# A nanobody against the helical face of a winged helix protein

The target was a winged helix-turn-helix domain-containing protein from Bacteroidales, possibly a single domain of a longer chain.

Target sequence: MDKSTIGENAGIVWRTLHDNTFSWEELLRHTGLNPLELACAVGWLAREDKITVSYRNGILHFGTYHETYY

The modelled site lay mostly on helices, taking in target residues from Ser4 to Arg15 and from His30 to Lys50. The binder was a 124-residue nanobody, a single antibody domain with three variable loops, CDR1 to CDR3.

Starting sequence: EVQLLESGGGEVQPGGSLRLSCAASGFTVGSSLMSWYRQAPGKQREWVSYITSSGRTNYAESVKGRFTISRDNAKNTLYLQMSSLRAEDTAVYYCAKWVPSRRSGLYDPDELVWGQGTLVTVKP

Backbone model:
């Protein structure tokens, strides 16, 4: 897995999160990425400040900042 | 320069099939993250399918089992095979190439190169 592949996976995760908040397990299912691929992708997105990362009842969740309710 | 030229759209009966083509120039389809999007009149453009540089595919839930993305590297062409078409599939279909951001190298979903689109109409 090289930097180009990580960039592709980050783009895939970013699109998948559009208008949604997903748990870790939901992201695995919706993206089809394995845990290593997903971790690298969300790490990159977090560093770029493109996603929110939060806990809900001890379960890690990921979301985006986007314009909803329009 | 990067160019994408879609073709294969047209009118089809419900339950019918069409194959869309996207002829690419200026880059190699087989080493790129490629996707199909569609836009129905008065609606937001929506993602349909992608194929990664390694050949991994995925689909929007509304088209899973009915649409198949593929590519022919010898012809540098992306395809979307559509079957079991429904009225809700009526849209302009766009081929798109994902481009890495110049600043970070991240493939940003807002940084797409688009084709002109091809109209698919499903009529009773």
């Amino acid at each position: 897995m090289d930097k180009s592949t990580i960039g592709e996976n980050a783009g895939i995760v970013w699109r998948t999160l559009h208008d949604n908040t997903f748990s870790w397990e939901e992201l695995l299912r919706h993206t089809g990425l394995n845990p290593l691929e997903l971790a690298c992708a969300v790490g990159w997105l977090a560093r770029e400040d493109k996603i929110t990362v939060s806990y809900r009842n001890g379960i890690l969740h990921f979301g985006t900042y986007h314009e909803t309710y329009y | 320069e990067v160019q994408l030229l879609e073709s294969g759209g047209g009118e089809v009966q419900p339950g019918g099939s069409l194959r869309l083509s996207c002829a690419a120039s200026g880059f190699t389809v087989g080493s790129s993250l490629m996707s199909w999007y569609r836009q129905a009149p008065g609606k937001q453009r929506e993602w349909v399918s992608y194929i990664t540089s390694s050949g991994r595919t995925n689909y929007a839930e509304s088209v899973k089992g009915r649409f198949t993305i593929s590519r022919d590297n010898a012809k540098n062409t992306l395809y979307l095979q559509m079957s079991s078409l429904r009225a809700e599939d009526t849209a302009v279909y766009y081929c798109a190439k994902w481009v890495p951001s110049r600043r970070s190298g991240l493939y940003d979903p807002d940084e797409l190169v688009w084709g002109q689109g091809t109209l698919v109409t499903v009529k009773p």

None of these binders was made or tested, so all structures and outcomes are computed rather than measured. Each candidate was compared with the reference, meaning the best design up to that point. Residues are numbered sequentially along each chain, not by an antibody scheme.

## Across the three loops

The first candidate carried Arg56→His in the binder's CDR2. The starting design could not be placed reliably on the target, so the arginine had no known partner. Following this mutation, the binder was predicted to hold the target less tightly. Its placement stayed uncertain too. Histidine is shorter than arginine and mostly uncharged, so lost reach or charge may have mattered.

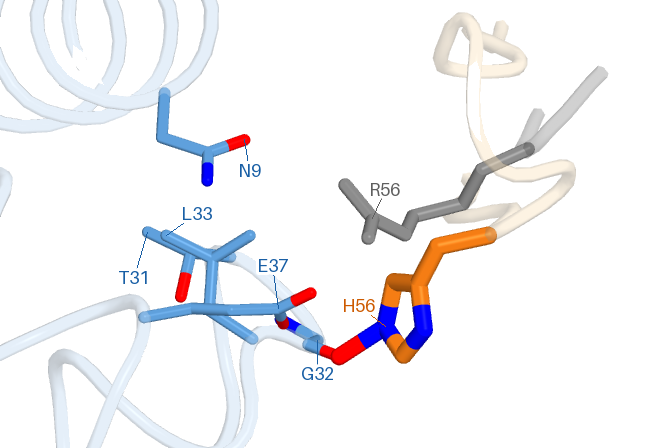
Arg56→His, with the old side chain in gray, the new one in orange, and target residues Asn9, Thr31, Gly32, Leu33 and Glu37 in blue. Dashes in these pictures mark polar contacts in a single prediction; the text goes by what most predictions agree on, which may be fewer bonds.

Ser32→Thr added a methyl group to a small CDR1 residue whose contacts were also unknown. The change seemed to hurt predicted binding. Threonine keeps the hydroxyl but branches close to the backbone, which might have crowded the loop, though there was no dependable structure to check.

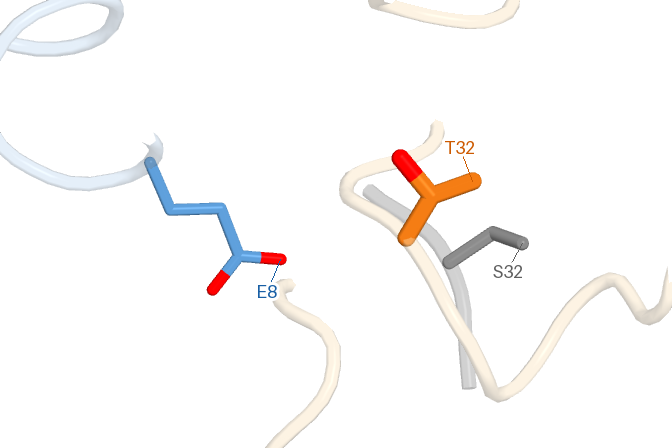
Ser32→Thr, shown with target residue Glu8.

In CDR3, Trp98→Asp exchanged a large aromatic residue, with no assignable partners, for a small acid. As a result, predicted affinity was lost. The aspartate's surroundings were unclear, but giving up so much nonpolar surface was a plausible cost.

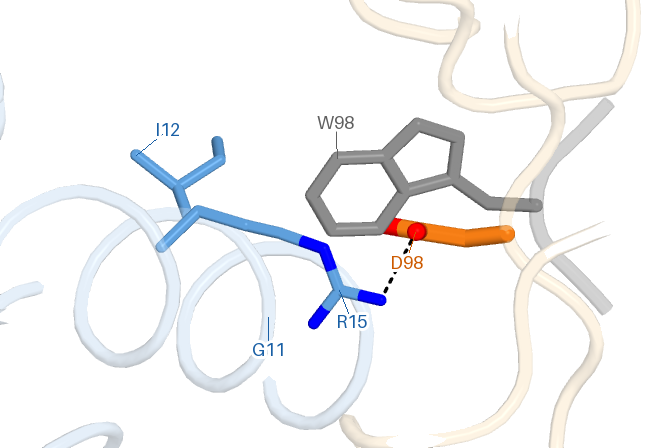
Trp98→Asp, shown with the target's Gly11, Ile12 and Arg15.

Ser53→Val put a branched, nonpolar side chain in CDR2, where the serine's role was undefined. On the predictions, I'd call it a loser for binding. No trustworthy contacts emerged, although removing the hydroxyl may have removed a chance to hydrogen bond.

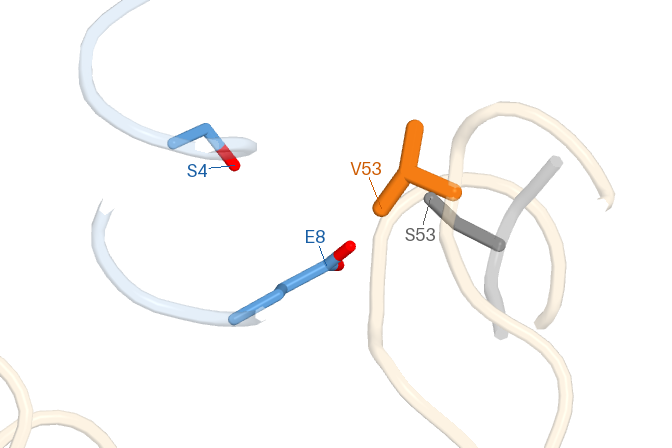
Ser53→Val, with target residues Ser4 and Glu8.

## The middle of CDR3

Ser104→Asp brought a negative charge to another binder serine with no established neighbors on the target. For this variant, computed affinity fell relative to the reference, which was still the starting design. The complex was too uncertain to say whether charge or shape was responsible.

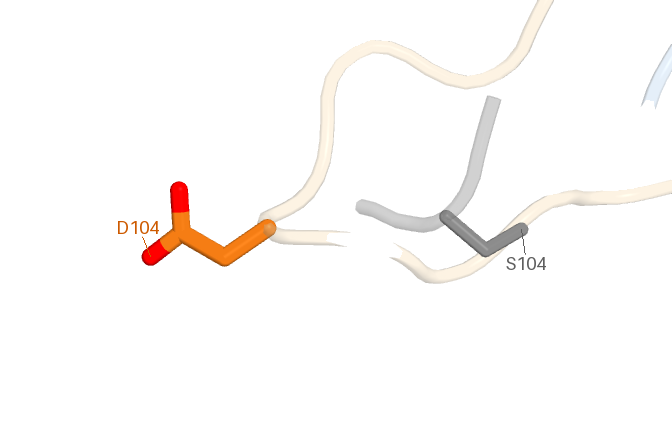
Ser104→Asp, with the old binder overlaid on the new pose and no target residue near enough to draw.

Tyr107→Asn replaced a binder aromatic ring, its partners unresolved, with a short amide. With this mutation, the nanobody was expected to bind less tightly. It found no convincing position on the target, so the smaller packing surface is only a possible explanation.

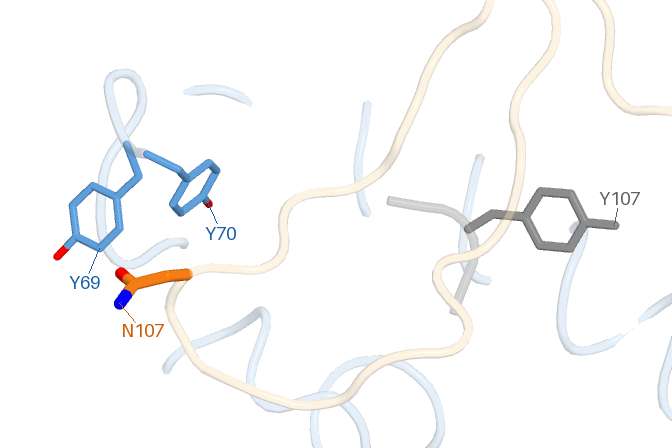
Tyr107→Asn, with the old binder overlaid on the new pose and target residues Tyr69 and Tyr70 drawn.

Ser104→Gly returned to the binder's unplaced CDR3 serine and removed its side chain. In the models, this change appeared to hurt. Contacts offered no explanation, though glycine can make a loop more flexible and costlier to hold in one shape.

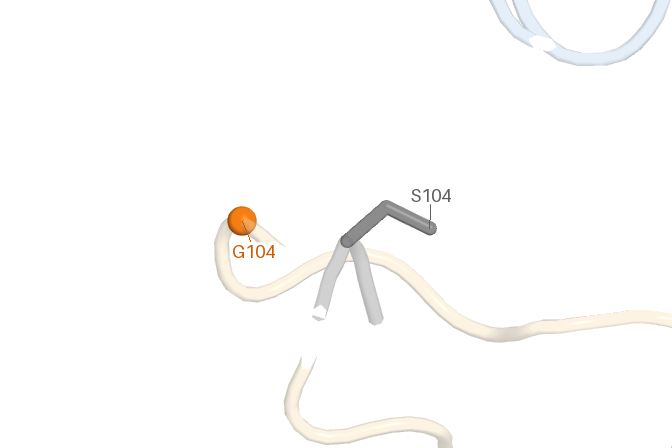
Ser104→Gly, with the old binder superimposed on the new pose and no target residue within drawing range.

## Polar and nonpolar side chains in CDR2 and CDR3

Ser53→Ala removed just the hydroxyl from the CDR2 serine, whose partner was still unknown. Modelled affinity was lost as a result, and the binding geometry remained unsettled. Since both alanine and valine fared worse, the missing hydroxyl was a likelier cause than added bulk.

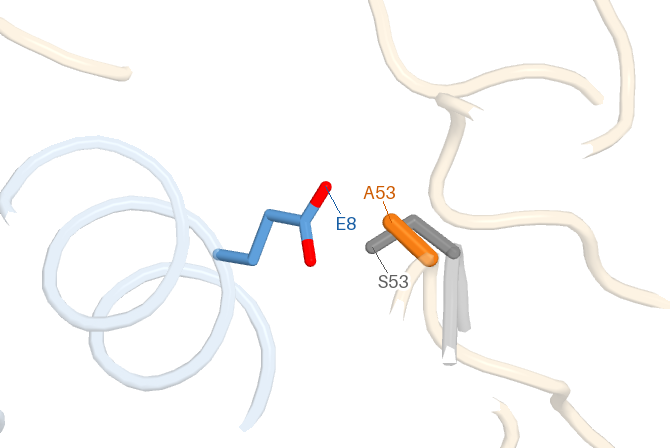
Ser53→Ala, shown with the target's Glu8.

Asp108→Gly took an acidic side chain with no defined contacts out of CDR3. I'd count it a loser for predicted binding. Either lost charge or added flexibility could account for that, and the uncertain model could not separate them.

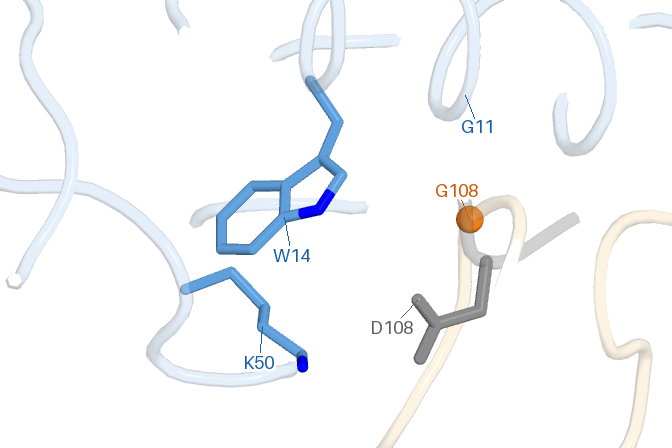
Asp108→Gly, with target residues Gly11, Trp14 and Lys50.

Tyr50→Ile swapped a CDR2 aromatic residue, also without reliable contacts, for a branched aliphatic one. Predicted affinity dropped below that of the reference. The ring or its hydroxyl may have been useful, but no clear binding mode showed how. The starting design remained the reference.

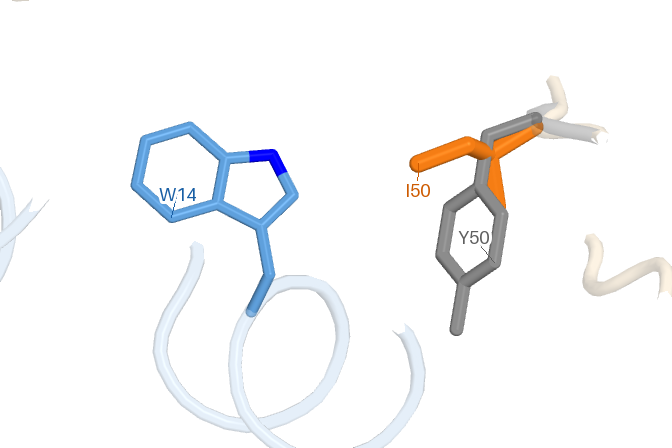
Tyr50→Ile, with the old binder overlaid on the new pose and the target's Trp14 drawn.

Leu106→Phe exchanged an aliphatic CDR3 side chain, whose neighbors could not be assigned, for an aromatic one. Following this mutation, the binder was predicted to bind far more tightly. The complex now had a well-defined arrangement, with Phe106 nestled against the target's Gly7, Ala10, Gly11, Trp14, Trp44, Leu45 and Lys50.

Glycine and alanine leave room on a helix surface, and larger neighbors can wall that space into a mostly nonpolar pocket. A broad, flat ring probably filled it better than leucine could. This candidate became the reference, and Phe106 was carried forward.

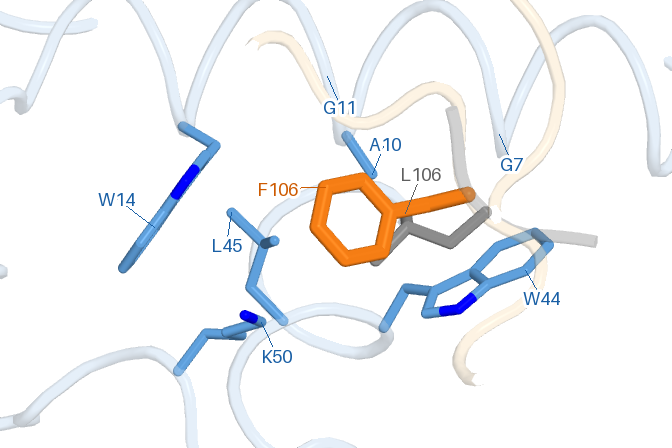
Leu106→Phe, shown with target residues Gly7, Ala10, Gly11, Trp14, Trp44, Leu45 and Lys50.

## Along the target's first helix

Leu33→Phe altered a CDR1 residue that rested against the target's Glu8 in the new reference. The change seemed to help predicted binding a great deal. Phe33 kept the Glu8 contact and also reached the target's Ile12, one helical turn along, probably covering more nonpolar surface.

Elsewhere, hydrogen bonds disappeared between the binder's Tyr50 and the backbone of target Thr31, and between the binder's Asn58 and the backbone of target His30 and Thr31. The added packing apparently outweighed them. The reference now carried both Phe33 and Phe106.

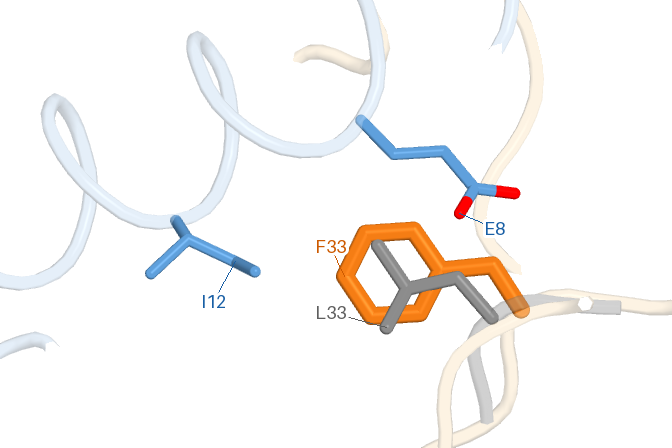
Leu33→Phe, shown with the target's Glu8 and Ile12.

Trp98→Phe put a smaller aromatic ring where the binder's tryptophan lay against target Gly11 and Arg15. As a result, a large amount of predicted affinity was lost, and the binder could no longer be placed with confidence. Tryptophan's wide ring system may be needed to span the gap over the glycine and meet the arginine. That would also fit the earlier setback with aspartate, which is smaller still.

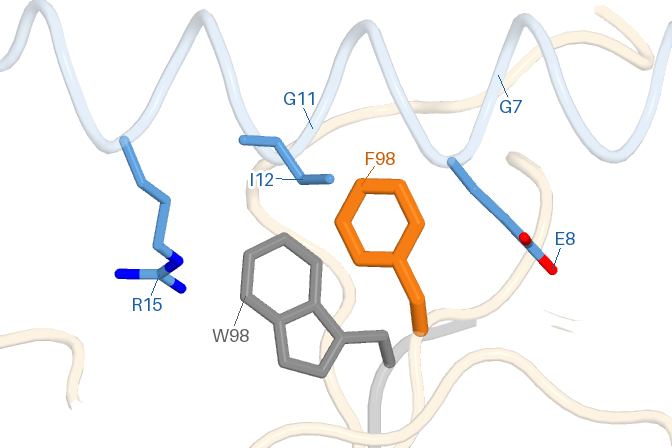
Trp98→Phe, with target residues Gly7, Glu8, Gly11, Ile12 and Arg15.

## Beside the target's Trp44 and Glu48

Ser104→Asp was tried again, now on the reference with both new phenylalanines. Here the binder's serine hydrogen bonded through its backbone to target Trp44 and sat against target Glu48. I'd call this mutation a heavy loser for predicted binding. No dependable contacts remained. Repulsion from Glu48 may have contributed, as may the larger side chain.

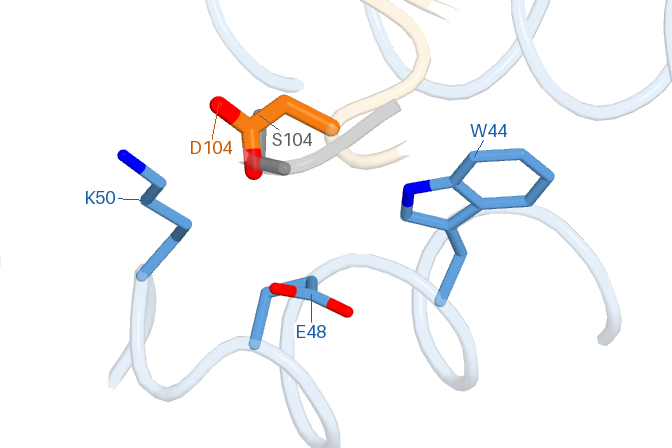
Ser104→Asp, shown with the target's Trp44, Glu48 and Lys50.

Ser104→Gly removed the side chain from the same binder residue next to target Glu48, leaving a backbone that could in principle still bond to Trp44. For this variant, computed affinity fell steeply, and its position on the target became uncertain. Glycine adds neither charge nor bulk, so the serine probably supplied some packing or helped set the loop's shape.

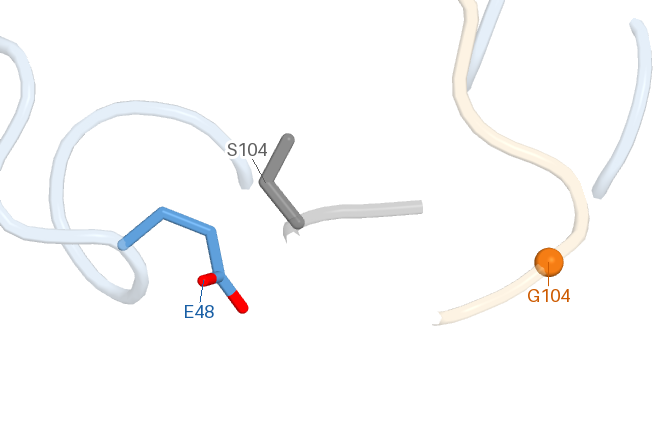
Ser104→Gly, with the variant overlaid on the earlier design's pose and target Glu48 drawn.

Ser104→Asn placed a neutral, polar amide where the serine met the target's Trp44 and Glu48. Following this mutation, the binder was expected to bind much less tightly, and again no reliable complex emerged. Charge alone therefore could not explain this position. Taken together, aspartate, glycine and asparagine suggested a snug turn that depends on serine's particular size and hydroxyl, though the contacts could not confirm it.

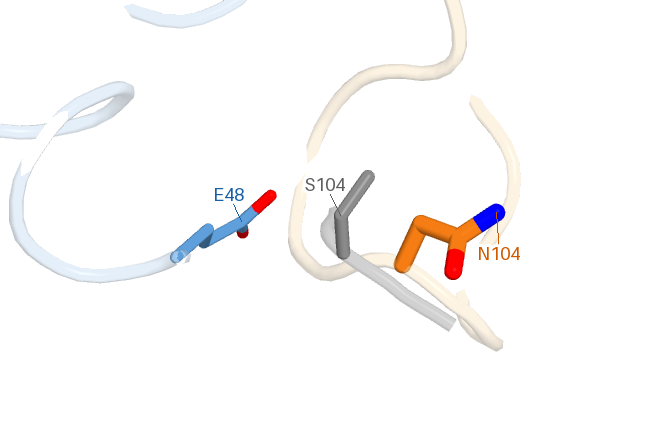
Ser104→Asn, shown with target residue Glu48.

## The whole interface

The best design in the series was the starting nanobody with Leu33→Phe + Leu106→Phe. It ranked far above the start in predicted binding, and its interface was modelled with confidence.

Final sequence: EVQLLESGGGEVQPGGSLRLSCAASGFTVGSSFMSWYRQAPGKQREWVSYITSSGRTNYAESVKGRFTISRDNAKNTLYLQMSSLRAEDTAVYYCAKWVPSRRSGFYDPDELVWGQGTLVTVKP

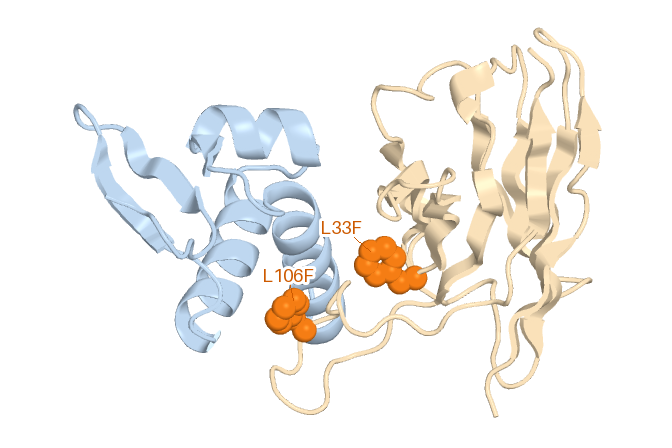
The final complex, with the target in pale blue, the binder in pale orange, and the side chains that differ from the start as orange spheres.

This model offered possible reasons for several early results. The binder's Arg56 formed a salt bridge with target Glu37, and its Asp108 formed one with target Lys50, pairings that histidine and glycine would be unlikely to keep. Binder Ser53 hydrogen bonded to target Glu8, which the side chains of valine and alanine cannot do.

Binder Tyr50 leaned on target Ile12. Binder Tyr107 covered the target's Gly7 and Glu8, hydrogen bonded to Ser4, and paired backbone to backbone with Gly7. These are inferences as far as the early candidates go, since those lacked both new phenylalanines. Binder Ser32 made no contact, so its result stayed unexplained.

Above all, the predictions favor aromatic side chains from the binder along the target's first helix: Phe106 in the hollow around Gly7, Ala10 and Gly11, Phe33 across Glu8 and Ile12, and a full-sized Trp98 over Gly11 and Arg15, supported by tyrosines at binder positions 50 and 107. Around that core they favor complementary charges at Arg56 and Asp108, and small hydroxyl side chains at Ser53 and Ser104. The binder's Trp47, Pro109 and Asp110 also touched the target around Trp14 and Arg15, but were never varied.

The changes to avoid, by these predictions, are shrinking the aromatic residues, stripping away the polar partners of the target's charged side chains, and replacing Ser104 with aspartate, asparagine or glycine.